# Recognizing the surface of a VapC family toxin

The binder covered a patch of short helices and loops on a VapC family toxin from a type II toxin-antitoxin system. One helix presented tryptophan and small hydrophobic side chains between an arginine and a glutamate. Beside it lay a glycine-rich turn and a second stretch bearing histidine, leucine and proline.

Target sequence: MTPFLLDHSALLALGAGHRQLSWLVVAAAEGRAIGHVPALCLSAAEAERKGIGEHVASLPGLEVEPLDLTAALDAGALAGGGTDWQITHAVHLARPSAEWPTGRSVVSLMPDRYEGTGVDPIDPDDI

Starting binder, a 90-residue miniprotein: MLEKLKEYLKKEITSEDFIGILKILLELFDENEDDEEVVKEVLETGFDIIEKLKKVNPPAYNFLKRFLIFALEEESPEIREEITKKYLDN

Predicted structure:
Amino acid sequence: MTPFLLDHSALLALGAGHRQLSWLVVAAAEGRAIGHVPALCLSAAEAERKGIGEHVASLPGLEVEPLDLTAALDAGALAGGGTDWQITHAVHLARPSAEWPTGRSVVSLMPDRYEGTGVDPIDPDDI
Amino acid sequence: MLEKLKEYLKKEITSEDFIGILKILLELFDENEDDEEVVKEVLETGFDIIEKLKKVNPPAYNFLKRFLIFALEEESPEIREEITKKYLDN
């Protein structure tokens, strides 16, 4: 079971009918993947397109990751260091952790925003 | 595969049919993207099917409608106009 983090660009594309991201939804519904949605990324997508949150919440196999205290502090440090605030939560969640010892892959249509973060996002067409 | 999609036209659609319908549409578009006549039929059939979801799973209806519109916009102007008039213009 492969974990993925969907940033705001991926969420917007999925809500617009992106074919390869729609395949990810099928994979998640069939138990072959787990789609994780960082809460700040969901907020950024909702700000750009009203209703995206209900869309995402209706999809099986997608799990929203809350912005807890540790994530909020790390996202703030990243933003203060110059990282685009919209991706800070995804960068935080991608790092290795006790639950995800090798980290999690970020799916994004805006890879340039991740330069210097240590995250190399996956092109949706490569899933 | 098109015949599997058309089976949904004949049955009572439930909320749980969403993923099955999405999967068949994805397979049909992947397999037939260079066959304009098949793609047109897939689009028409898809729009007919999702109307059945509107009451039982409105979020799935909205998702699939946007999915079909996305696929439609990659087609010729003639197909885009024909299907828009039939399914998207009230």
């Amino acid at each position: 079971m492969t974990p993925f983090l969907l940033d705001h660009s991926a969420l917007l594309a999925l809500g617009a009918g992106h074919r390869q991201l729609s395949w990810l939804v099928v994979a998640a519904a069939e138990g072959r993947a787990i789609g994780h949605v960082p809460a700040l990324c969901l907020s950024a997508a909702e700000a750009e397109r009203k209703g995206i949150g209900e869309h995402v919440a209706s999809l099986p196999g997608l799990e929203v990751e809350p912005l807890d205290l540790t994530a909020a502090l790390d996202a703030g440090a990243l933003a203060g260091g110059g990282t685009d605030w919209q991706i800070t939560h995804a960068v935080h969640l991608a790092r290795p952790s006790a639950e995800w010892p090798t980290g999690r892959s970020v799916v994004s249509l805006m890879p340039d925003r991740y330069e210097g973060t240590g995250v190399d996002p996956i092109d949706p067409d490569d899933i | 595969m098109l015949e599997k999609l058309k089976e949904y036209l004949k049955k009572e659609i439930t909320s749980e049919d969403f993923i099955g319908i999405l999967k068949i549409l994805l397979e049909l578009f992947d397999e037939n993207e260079d066959d304009e006549e098949v793609v047109k039929e897939v689009l028409e059939t898809g729009f007919d099917i999702i109307e059945k979801l509107k009451k039982v799973n409105p979020p799935a209806y909205n998702f699939l409608k946007r999915f079909l519109i996305f696929a439609l916009e990659e087609e010729s102007p003639e197909i885009r106009e024909e299907i828009t008039k039939k399914y998207l213009d009230n």

The binder met this patch with its helices 2 and 4. Each candidate was made from the incumbent, the best design so far, and compared with it. All structures and binding outcomes here came from computation, not experiment.

## The R19 edge and the nonpolar contacts

As a result of F29→H + E33→I, predicted affinity decreased. Binder F29, on helix 2, had rested against target R19, while binder E33, in the following loop, had formed a salt bridge with the same arginine. The candidate had no reliable bound structure. Removing an acid and making the ring more polar could each have weakened the hold on R19, but their effects could not be separated.

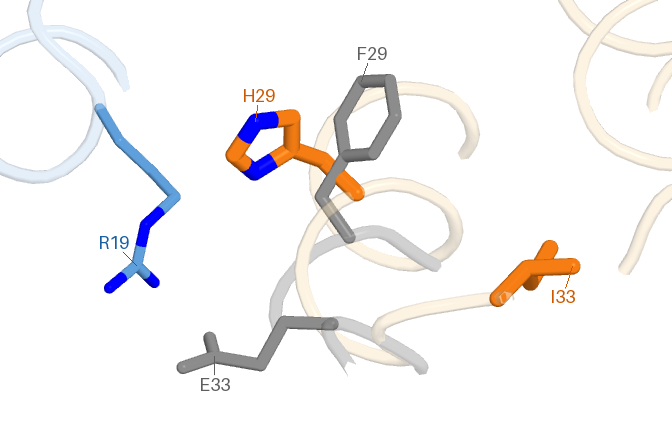
F29→H + E33→I near target R19, with old side chains in gray, new ones in orange and target residues in blue. The close-ups each come from a single predicted structure, whose polar contacts are dashed; some don't hold up in repeat predictions, and the text doesn't count them.

In silico, the affinity of the F63→V variant declined relative to the incumbent. The phenylalanine, on binder helix 4, had lain against target L14, H55 and L59, and with valine the complex could not be modelled with confidence. A short, branched side chain probably gave up those contacts without offering another interaction in exchange.

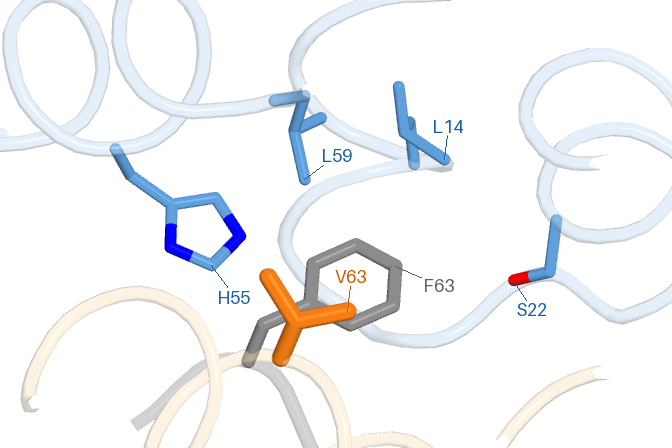
F63→V with target L14, S22, H55 and L59.

The predicted outcome of I19→Y was a much less stable complex. On binder helix 2, isoleucine had fitted against target A29 and P60, both compact and nonpolar. No dependable binding mode emerged for tyrosine, whose long ring and hydroxyl may have been too much for that space.

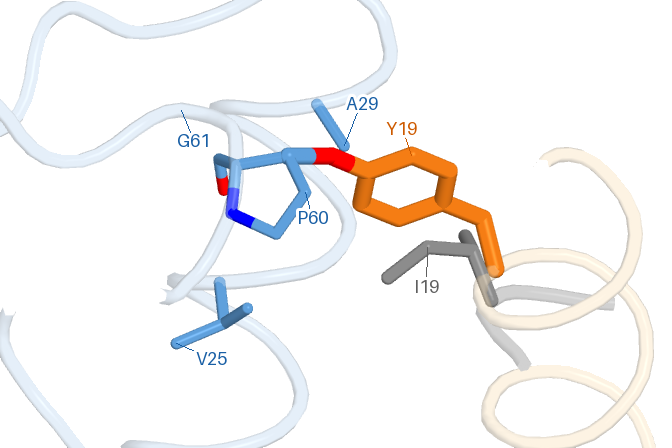
I19→Y with target V25, A29, P60 and G61.

With F67→Y engineered into the binder, the target was predicted to find it a looser partner. Binder F67, on helix 4, had touched target G17 and S22. Tyrosine added only a hydroxyl, yet the binder's placement became uncertain, suggesting little room for extra length or polarity there.

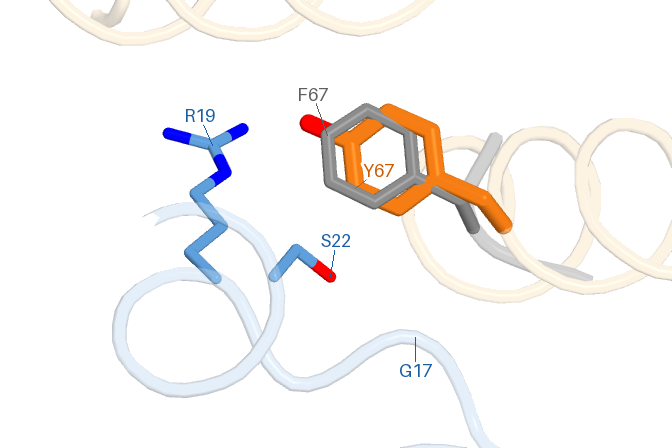
F67→Y with target G17, R19 and S22.

## Helix 4 along the target's loops

After R66→Q, computed affinity held about level, and the incumbent stayed. Binder R66 had placed its positive charge near that of target R49. Glutamine removed this pairing but only brushed target G15, A16 and G17. Relieving the repulsion was apparently not enough by itself.

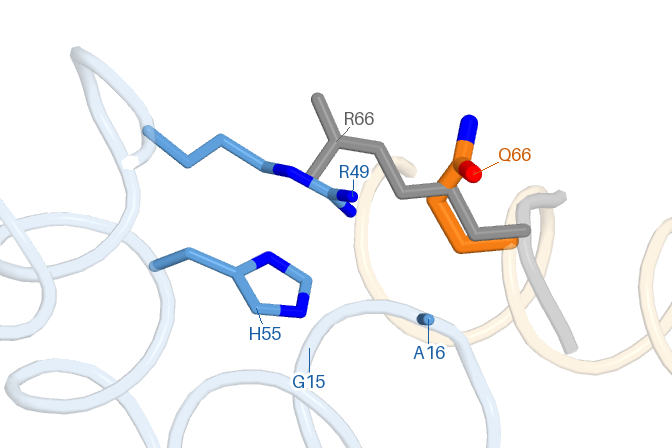
R66→Q with target G15, A16, R49 and H55.

The modelled affinity of the P59→F + F70→Y variant improved over the incumbent, which it replaced. Binder position 59 contacted target S58 both before and after. At position 70, tyrosine kept phenylalanine's contact with target G17 and added H18, while elsewhere binder E33 lost its salt bridge to target R19. Wider coverage of the loop may have helped, as may replacing a proline in helix 4, but neither mutation was tested alone.

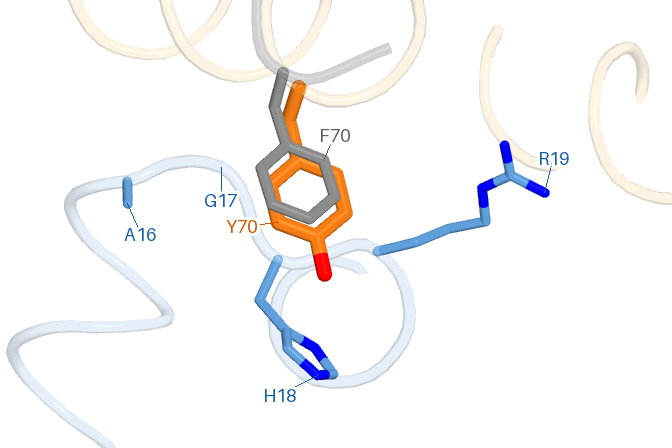
F70→Y with target A16, G17, H18 and R19.

R66→N was predicted to stabilize the complex and was carried forward. In the incumbent, binder R66 had donated a hydrogen bond to the backbone of target G15 while still sitting near target R49. Asparagine kept the bond and shed the charge. Glutamine, tried in the earlier background, had been neutral too but made no such bond, so the gain plausibly required both neutrality and the right reach.

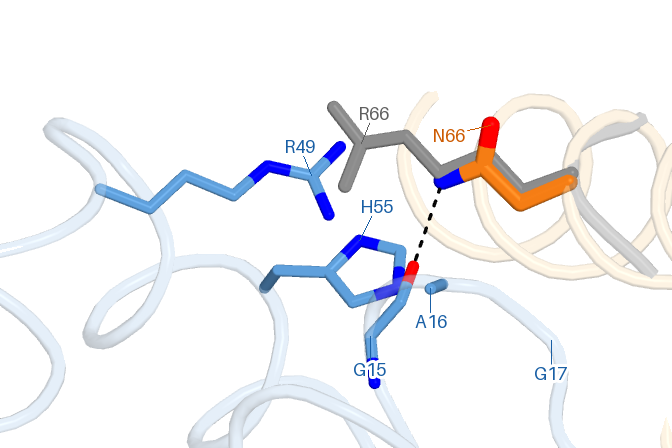
R66→N with target G15, A16, G17, R49 and H55.

## Helix 2 against the W23 helix

Once L26→F was introduced, the binder was expected to be a looser partner. Binder L26 had nestled among target R19, S22 and W23. Phenylalanine kept R19 and W23 but lost S22, and the hydrogen bond from binder D30 to target W23 disappeared. New contacts of binder F63 with target S22 and binder Y70 with target R19 did not compensate. The larger ring seemed to shift a closely fitted interface.

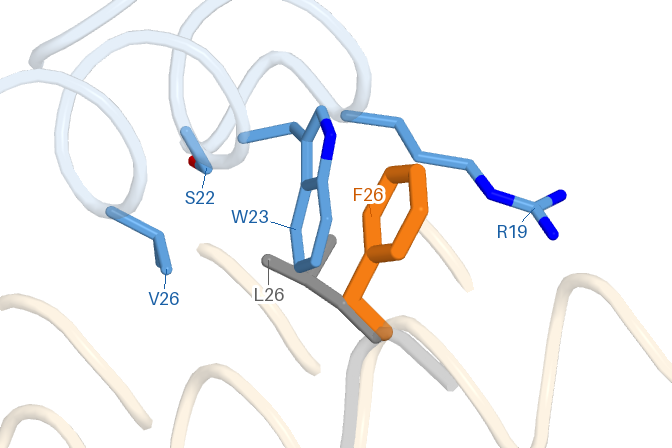
L26→F with target R19, S22, W23 and V26.

As a result of L22→F, predicted affinity fell sharply. Binder L22 had leaned on target V26, and phenylalanine reached target S22 as well, while binder Y70 picked up target A16. However, binder N66 lost its hydrogen bond to target G15, and binder F67 left target S22. Added bulk on helix 2 may thus have dislodged helix 4.

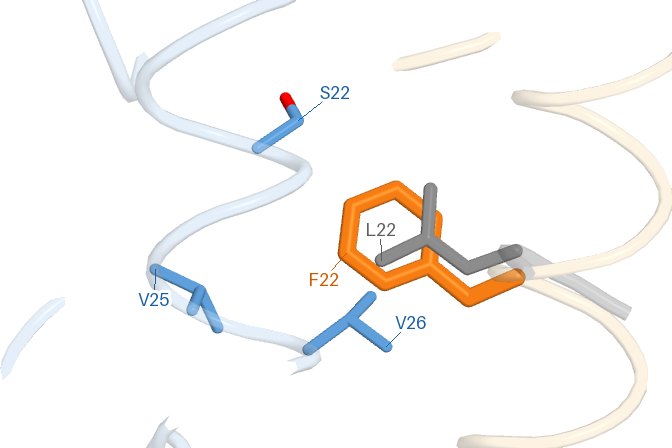
L22→F with target S22, V25 and V26.

In silico, the affinity of the D30→Y variant dropped far below the incumbent's. Binder D30 had been hydrogen-bonded to target W23, whereas tyrosine found no lasting contact. A short carboxylate is a good acceptor for the indole NH of tryptophan, and the mutation also removed a negative charge near target R19. Both losses probably mattered.

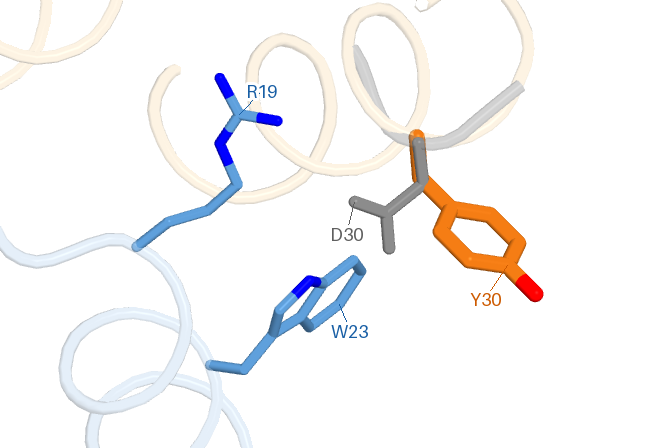
D30→Y with target R19 and W23.

## Helix 4 around G17

The computed outcome of F67→Q was a destabilized complex. In this incumbent, binder F67 had rested on target R19 and S22. Glutamine touched target G17 and formed a hydrogen bond with S22, but that bond may not have repaid the cost of taking an amide out of water.

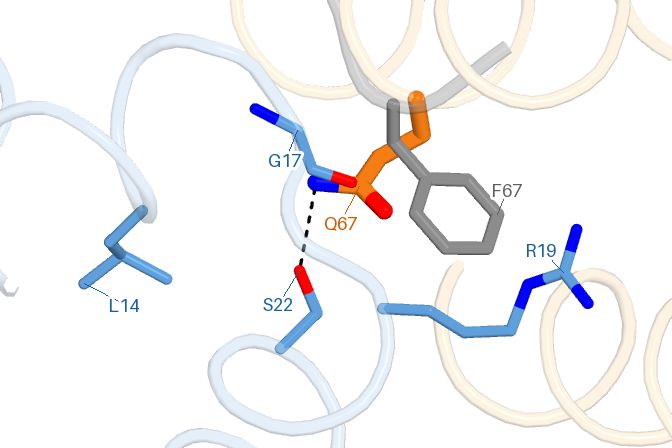
F67→Q with target L14, G17, R19 and S22.

With F67→V in the binder, the target was predicted to find it a tighter partner, and this candidate became the incumbent. Valine gave up the ring's packing against target R19 and S22 and only grazed G17 and S22, so direct contacts did not explain the gain. Together with tyrosine and glutamine, the result suggested that a small nonpolar side chain let the surrounding residues settle better.

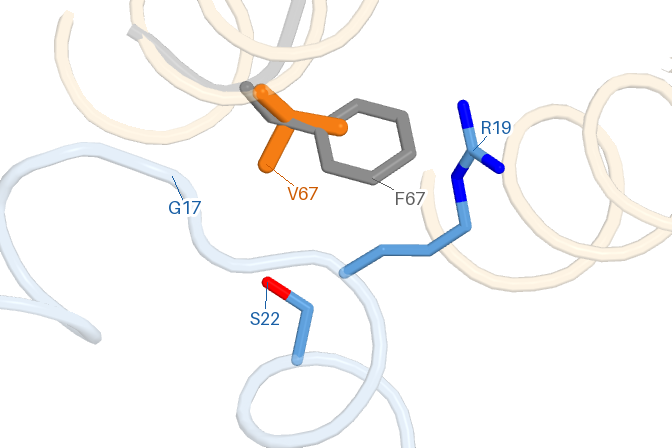
F67→V with target G17, R19 and S22.

Following Y70→G, modelled affinity decreased steeply. The ring of binder Y70 had covered target G17 and H18, and glycine made no persistent contact. A glycine-containing loop exposes backbone on which an aromatic ring can lie flat. The mutation removed that cover and may also have loosened helix 4, since glycine favors helices poorly.

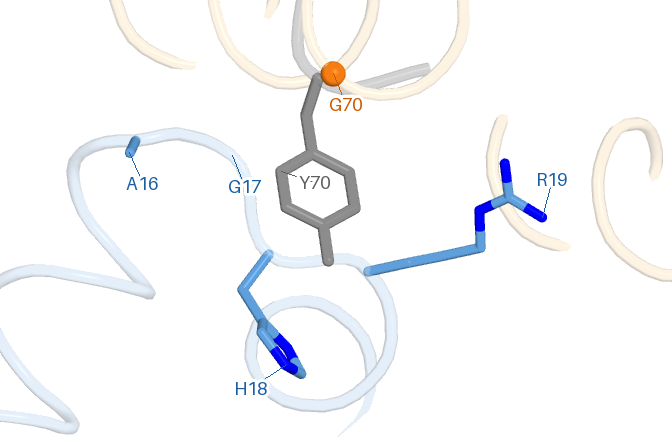
Y70→G with target A16, G17, H18 and R19.

## The nonpolar face of helix 2

The computed affinity of the I19→N + F29→H variant declined greatly relative to the incumbent. Asparagine traded the packing of binder I19 on target A29 and P60 for glancing contacts with V25, V26, A29 and E30. Binder H29 stayed against target R19 and added a hydrogen bond to it. Elsewhere, binder F59 lost target S58 and L59, and binder F63 lost target H55. Losing the nonpolar fit at position 19 was a plausible cause, consistent with the tyrosine result, although histidine's share remained unknown.

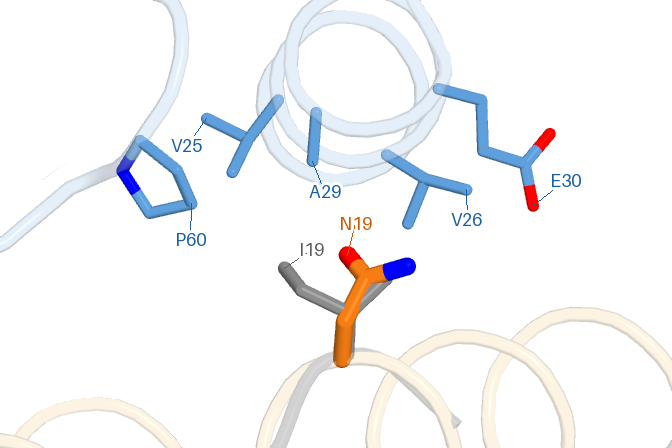
I19→N with target V25, V26, A29, E30 and P60.

L26→K was predicted to destabilize the complex severely. Where binder L26 had fitted among target R19, S22 and W23, lysine yielded no trustworthy bound arrangement. It would have put a partly buried positive charge beside an arginine. Taken with phenylalanine, this suggested that the site selected for both leucine's size and its nonpolar character.

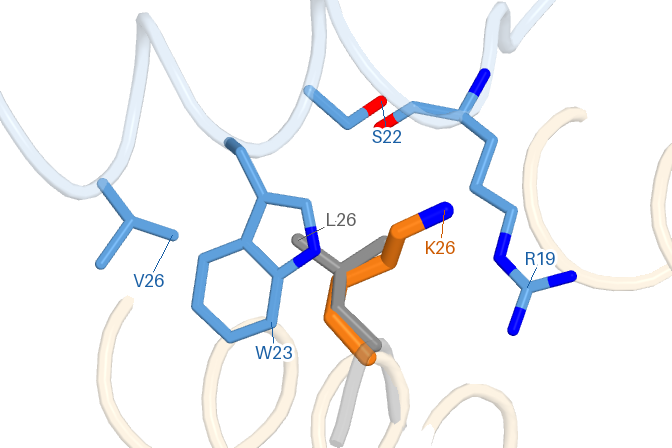
L26→K with target R19, S22, W23 and V26.

## The H55 and E30 flanks

Engineering F63→N into the binder gave the target a tighter predicted partner, which became the incumbent. Phenylalanine had made packing contacts with target L14, H55 and L59. Asparagine formed hydrogen bonds with the backbone of L14 and with H55, and lay against G15 and H55. Binder F18, L22 and D30 gained packing on target H55, S22 and W23, respectively, while binder K23 lost target W23 and binder F59 lost target S58 and L59. Valine had also been small, albeit in an earlier background, so the amide's two bonds offered a likelier explanation than size alone.

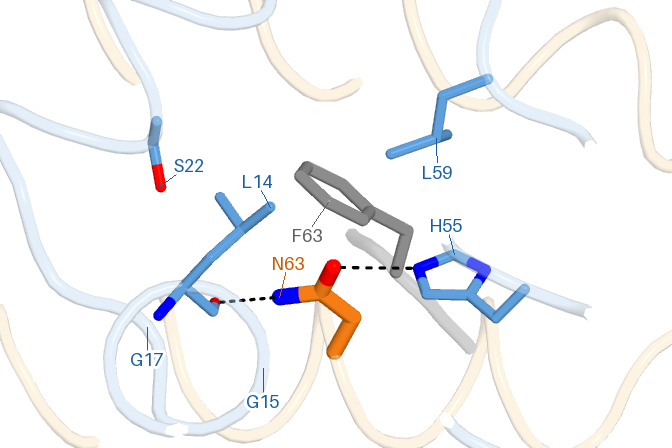
F63→N with target L14, G15, G17, S22, H55 and L59.

As a result of K23→R + N63→L, predicted affinity decreased, and the incumbent stood. At binder position 23, arginine kept lysine's contact with target V26 and salt bridge to target E30, but lost the packing on E30 and approached the like charge of target R32. Leucine at position 63 forfeited both hydrogen bonds and only skimmed target L14, H55 and L59. Binder F59 gained target E54, but the packing that binder F18, L22 and D30 had acquired with asparagine vanished. Either mutation could have caused the decline.

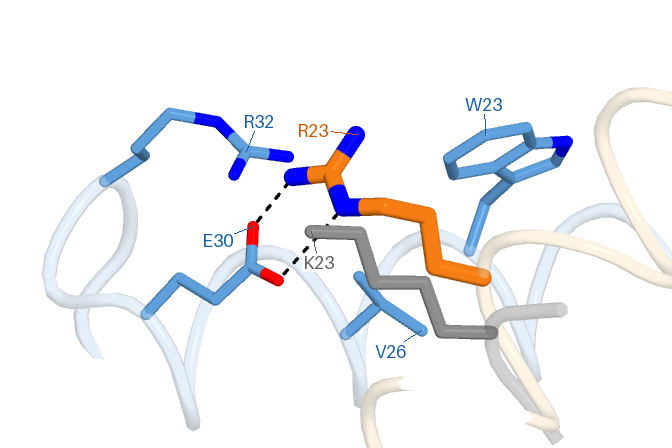
K23→R with target W23, V26, E30 and R32.

## The assembled interface

The best design carried P59→F + F63→N + R66→N + F67→V + F70→Y, all on helix 4. Its interface was modelled with confidence, and it was predicted to bind far better than the starting design.

Final binder: MLEKLKEYLKKEITSEDFIGILKILLELFDENEDDEEVVKEVLETGFDIIEKLKKVNPFAYNNLKNVLIYALEEESPEIREEITKKYLDN

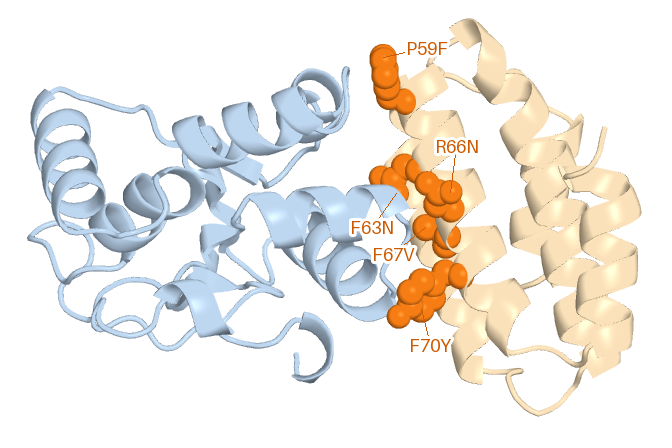
The whole final complex, with the target in pale blue, the binder in pale orange and side chains that differ from the start as orange spheres.

On binder helix 2, the predictions favored medium-sized aliphatic side chains: I19 against target A29 and P60, L22 against target S22 and V26, and L26 among target R19, S22 and W23. Charged residues bordered them, with binder D30 engaging target W23 and R19, and binder K23 pairing with target E30. Binder F18 rested on target H55 and L59, and binder F29 on target R19, although neither these two nor K23 was varied alone.

On binder helix 4, they favored short, neutral amides at positions 63 and 66, bonding to the target backbone at L14 and G15 and to target H55. Position 67 did best with a small nonpolar residue, and position 70 with an aromatic ring over target G17, H18 and R19. Binder F59 lay against target G51 and H55, but its separate contribution was unresolved.

The predictions argued against aromatic rings at binder positions 19, 22, 26 and 30, a positive charge at 26 or 66, tyrosine or glutamine at 67, and glycine at 70. Overall, they favored a close aliphatic fit on the target's W23 helix and short hydrogen-bonding side chains along its exposed backbone.